Mutations in a minibinder against a Flexivirga phenazine biosynthesis protein

The target is a phenazine biosynthesis protein from Flexivirga, or possibly one domain of it.

Target sequence: MGRLVLEPASTVNRQRRVTLKPGLALIDAYLDVSHEARLNRYQLYDENGAASLWFTDRGRPITVRGRDNLRKHNELSIQVLPDWRWGDVEIHLDDKRRTAWVECTGEGTIQFPGYPWGHYRNSFVHRFEFGDGLIVSTREYTNPLEHMRALRIATPQIRRDWIPEA

Starting binder: EEDEEDEEDEEDEEERNLEKLIAMLEIAGRVFGEKFEPFDNNGEYDVDWIEAMIVYARAFDIASKLIMNEGLTQEEAYKIVLEVLKKEE

All structures and changes in binding described here come from prediction rather than measurement.

Trial 1. E14Y+F60G is expected to reduce affinity sharply. In the parent, Glu14 lies against target Ile158, Arg159 and Trp162 and hydrogen-bonds to the Arg159 backbone, while binder Phe60 rests on target Leu145, Met148, Ile153 and Thr155. Glycine leaves no side chain to cover that largely hydrophobic patch, and tyrosine removes an acid beside an arginine. The variant cannot be placed reliably on the target, so either loss may be responsible.

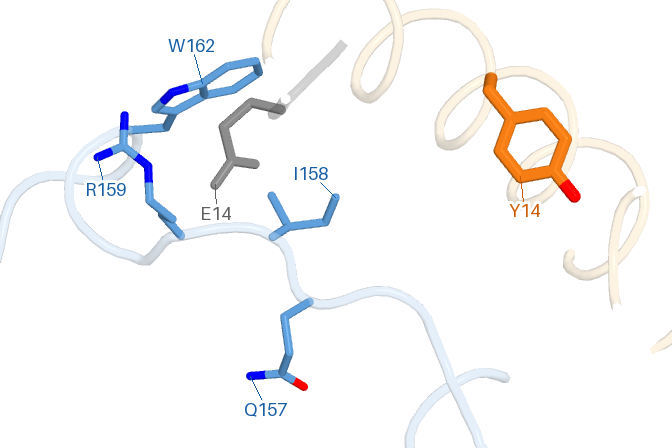
E14Y laid onto the parent's pose near Ile158, Arg159 and Trp162, with the old side chain gray, the new one orange and target residues blue. Here and below, any dashes link polar atoms that lie close in one sampled model; some don't hold up in repeat predictions, and the text doesn't count them.

Trial 2. K20E+I50Y scores above the parent. Binder Tyr50 keeps the contacts isoleucine made with target His73, Leu76, Ser77 and Val80, and adds a hydrogen bond to Ser77. A ring with a polar tip plausibly suits this mixed helical surface. Position 20 only grazes target Pro156 before and after, although its charge reversal may also contribute. Elsewhere, binder Asp40 gains a salt bridge to target Arg60. Both mutations are carried forward.

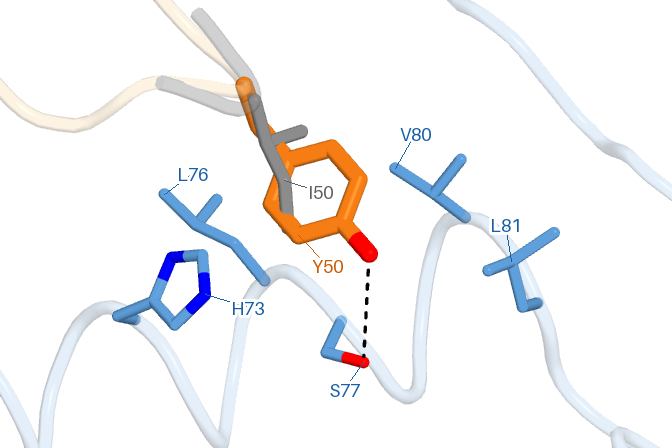
I50Y beside target His73, Leu76, Ser77, Val80 and Leu81.

Trial 3. I54V+D61V is predicted to be very harmful. The parent's Ile54 touches target Phe112 and Pro113, and its Asp61 lies against target Ile153 and hydrogen-bonds to Tyr115. Valine shortens the first side chain and cannot make the hydrogen bond of the second. No dependable binding mode emerges, and the two effects cannot be separated.

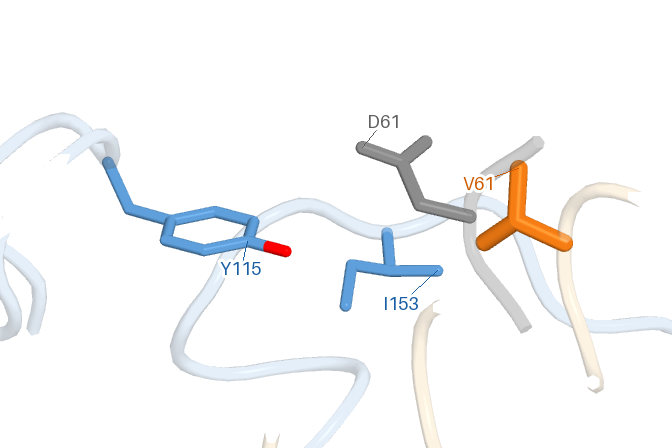
D61V beside target Tyr115 and Ile153.

Trial 4. F32L+F60Q scores far below the parent. Binder Leu32 only brushes target Ile62, on which phenylalanine rested. Of the four target residues under binder Phe60, glutamine retains just Met148, and binder Tyr56 and Ala57 lose their own contacts with that methionine. A polar amide seems a poor cover for this patch, though position 32 is not excluded as a cause.

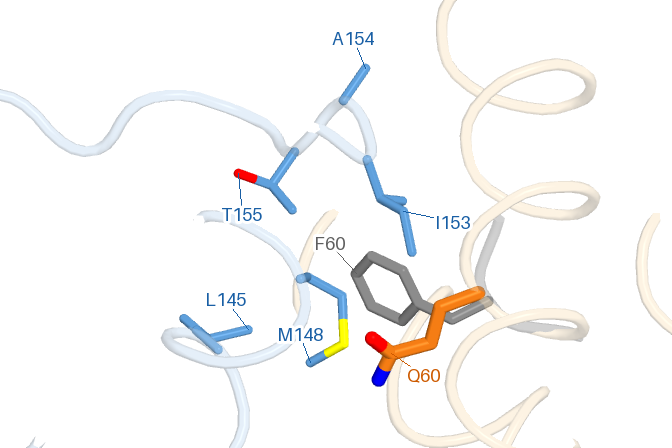
F60Q among target Leu145, Met148, Ile153, Ala154 and Thr155.

Trial 5. E51F is expected to leave affinity about the same. Binder Glu51 is barely in reach of target Leu76, and phenylalanine finds no lasting contact. The added hydrophobic surface apparently has nothing to cover, and the parent is retained.

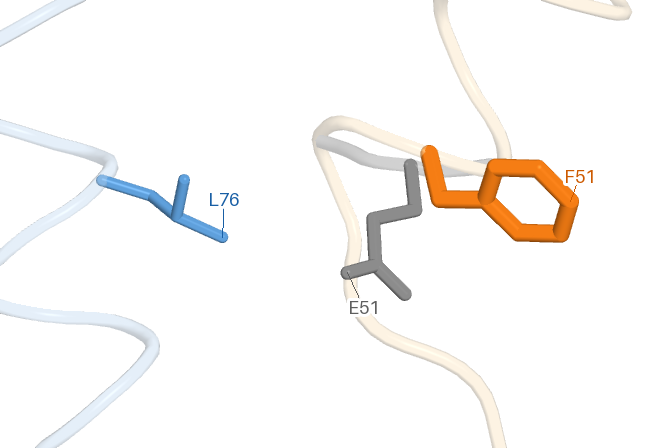
E51F near target Leu76.

Trial 6. E14N+D61N is expected to hurt considerably. Binder Asn14 still touches target Arg159 and hydrogen-bonds to its backbone, but loses the salt bridge glutamate made. Binder Asn61 stays against target Ile153 while losing both the packing and the hydrogen bond with Tyr115. Neutral amides thus appear to be poor substitutes for at least one of these acids.

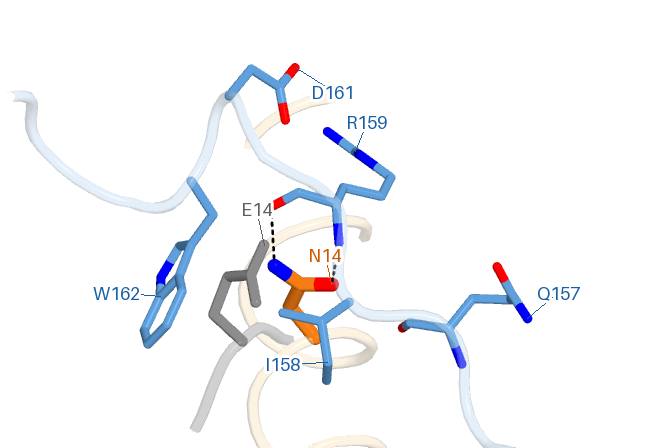
E14N near target Ile158, Arg159, Asp161 and Trp162.

Trial 7. K35E is predicted to be strongly harmful. Neither side chain at binder position 35 holds a contact with the target, so direct interactions do not explain the result. In the nearby binder loop, Asp40 loses its salt bridge to target Arg60, and Glu44 separates from target Pro61 and Thr63. Another negative charge on an already acidic binder may unsettle that loop.

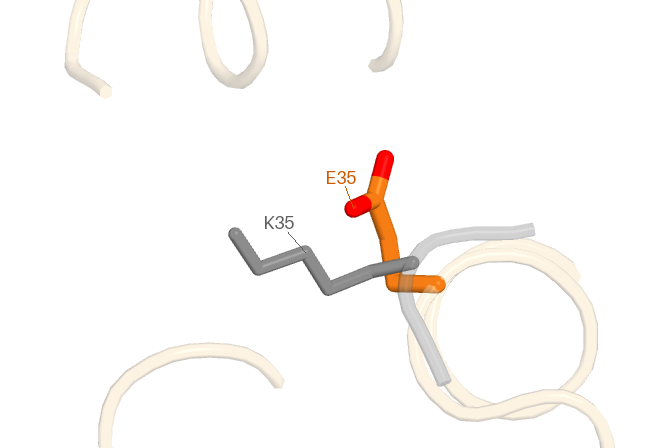
K35E, with no target residue close enough to be drawn.

Trial 8. D46E+A57I is expected to enhance affinity. Binder Asp46 scarcely reaches target Thr63 and Arg65, whereas the longer glutamate forms a salt bridge with Arg65. Binder Ala57 touches only target Met148, while isoleucine also reaches Phe112, His147 and Leu151, apparently filling spare room in a hydrophobic pocket. Either or both could account for the gain, and the double mutant becomes the parent.

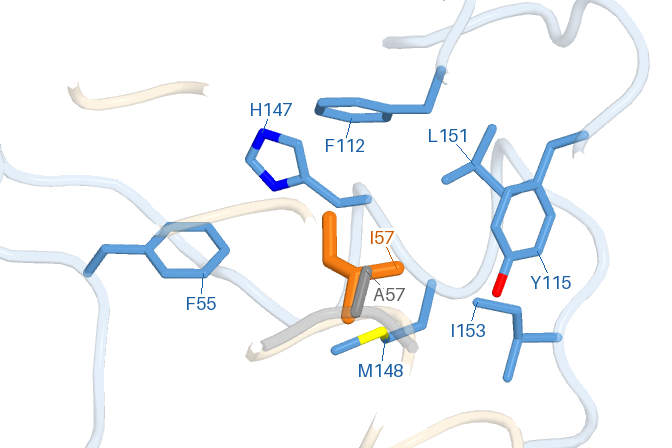
A57I among target Phe112, His147, Met148 and Leu151.

Trial 9. D40E is predicted to be harmless, but brings no gain. Binder Asp40 forms a salt bridge with target Arg60, which glutamate only skims. That pairing therefore seems dispensable on its own. The parent keeps aspartate.

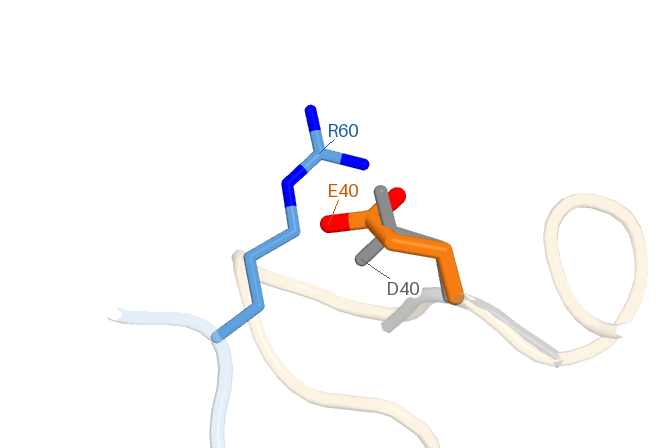
D40E beside target Arg60.

Trial 10. A large drop in affinity is expected for E14A+S64D. Binder Ala14 gives up the salt bridge and hydrogen bond with target Arg159 and the packing on Trp162. Binder Asn17 and Leu18 also lose contact with target Pro156 to Ile158, suggesting that the first helix loosens. Binder Ser64 hydrogen-bonds to the backbone of target Ala154, and aspartate, which lacks a hydroxyl to donate, makes no stable contact. Both sites may contribute.

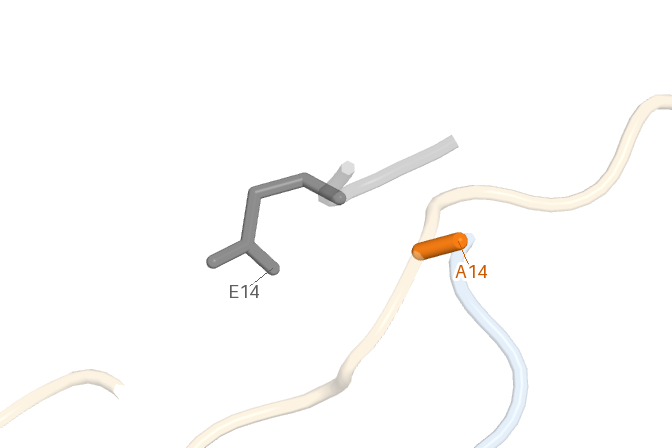
E14A with the old binder laid onto the new pose and no target residue close enough to be drawn.

Trial 11. E14R+Y50T scores below the parent. Binder Arg14 hardly touches target Arg159, as might be expected when a like charge replaces a salt-bridge partner. Binder Thr50 retains only target Leu76, losing His73, Val80, Phe112 and the hydrogen bond to Ser77. Threonine has a hydroxyl but probably lacks the reach of tyrosine.

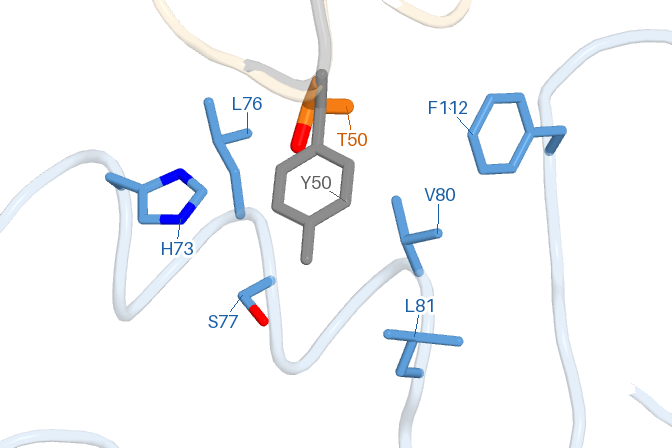
Y50T near target His73, Leu76, Ser77, Val80 and Phe112.

Trial 12. G43W is expected to hurt. Binder Gly43 makes only glancing contact with target Arg60 and Pro61. Tryptophan settles against target Trp54 and Pro61, but binder Tyr45 loses its hydrogen bond to target Arg60. The loop may need the flexibility or small size of glycine more than it needs extra packing.

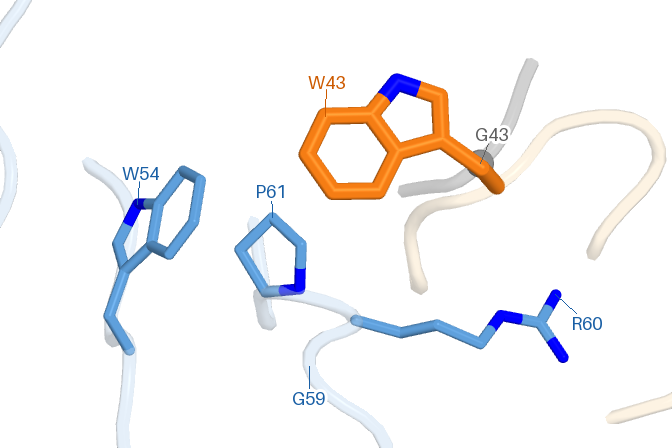
G43W near target Trp54, Arg60 and Pro61.

Trial 13. Y45R is predicted to be harmful. Binder Tyr45 lies along target Arg60 and hydrogen-bonds to it. Arginine preserves the backbone hydrogen bonds to target Pro61 and Thr63, but replaces the side-chain interactions with a positive charge close to Arg60. Repulsion and lost packing are the likely costs.

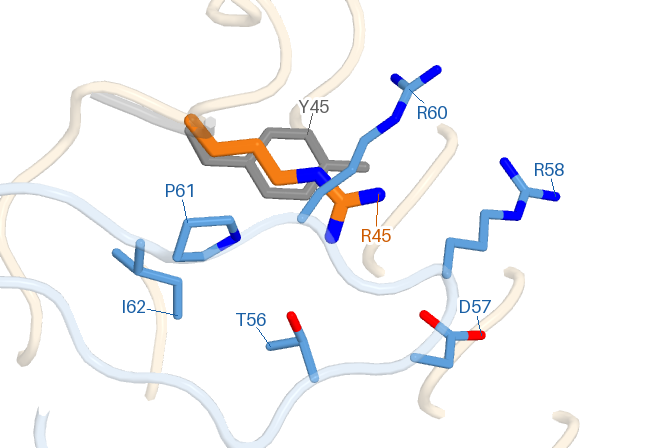
Y45R beside target Arg60, Pro61 and Ile62.

Trial 14. E14D+D48R is expected to reduce affinity. Binder Asp14 keeps the hydrogen bond to the backbone of target Arg159 and touches Ile158, but seems too short for the salt bridge or for Trp162. Binder Asp48 hydrogen-bonds to target His73 and touches Leu76. Arginine loses both and approaches the like-charged target Lys72. Either mutation could explain the decline.

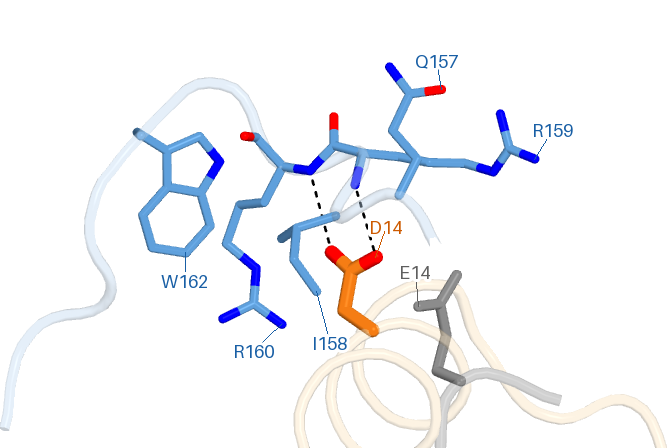
E14D near target Ile158, Arg159 and Trp162.

Trial 15. E46M+I57A scores far below the parent. Binder Met46 lies against target Thr63 and Arg65 but cannot form the salt bridge. Binder Ala57 again touches only target Met148, leaving Phe112, His147 and Leu151 out of reach. The result supports the value of the pair adopted in trial 8 without showing which member matters more.

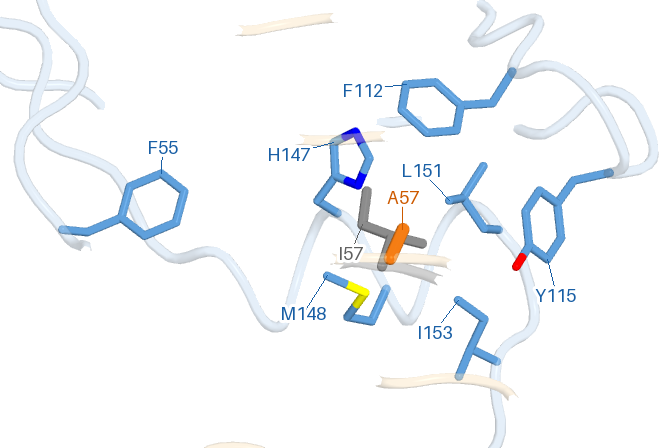
I57A among target Phe112, His147, Met148 and Leu151.

Trial 16. F32V is expected to help. Binder Phe32 contacts target Thr56 and Ile62, whereas valine only just reaches Ile62. Binder Tyr45 now packs against that isoleucine, and binder Met68 gains target Thr155. The smaller side chain may let the binder seat better, although its own contacts do not explain the gain. This tolerance also points to F60Q as the likelier cause of the loss in trial 4. F32V is kept.

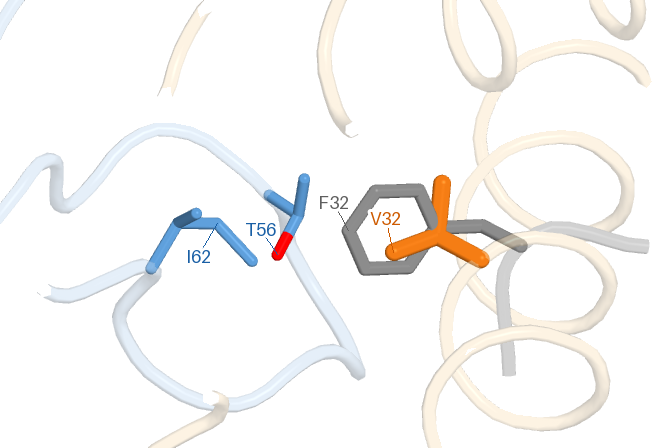
F32V near target Thr56 and Ile62.

The best design overall carries K20E+F32V+D46E+I50Y+A57I. It scores far above the starting binder, and its interface is predicted with confidence.

Final binder: EEDEEDEEDEEDEEERNLEELIAMLEIAGRVVGEKFEPFDNNGEYEVDWYEAMIVYIRAFDIASKLIMNEGLTQEEAYKIVLEVLKKEE

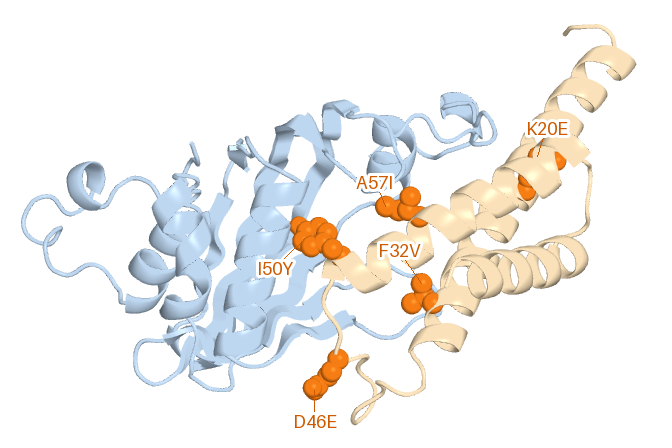
The final complex, with the target pale blue, the binder pale orange and the side chains that differ from the start shown as orange spheres.

Against this target, the predictions favor large hydrophobic side chains along the binder's second helix: Ile57 among target Phe112, His147, Met148 and Leu151, Phe60 over target Leu145, Met148 and Ile153, and Tyr50 reaching target Val80 and hydrogen-bonding to Ser77. Binder Trp49, Met53 and Tyr56 also pack extensively, but were never varied.

Around this core, the models favor glutamates at binder positions 14 and 46 for target Arg159 and Arg65, aspartates at 48 and 61 for target His73 and Tyr115, and serine at 64 for the target Ala154 backbone. Most of these preferences rest on paired mutations. Single mutations support binder Val32, Lys35, Gly43 and Tyr45, while positions 40 and 51 tolerate the substitutions tried.

The predictions argue against shrinking the hydrophobic core, neutralizing the interface acids, putting a bulky residue at binder position 43, and placing positive charge near target Arg60, Lys72 or Arg159.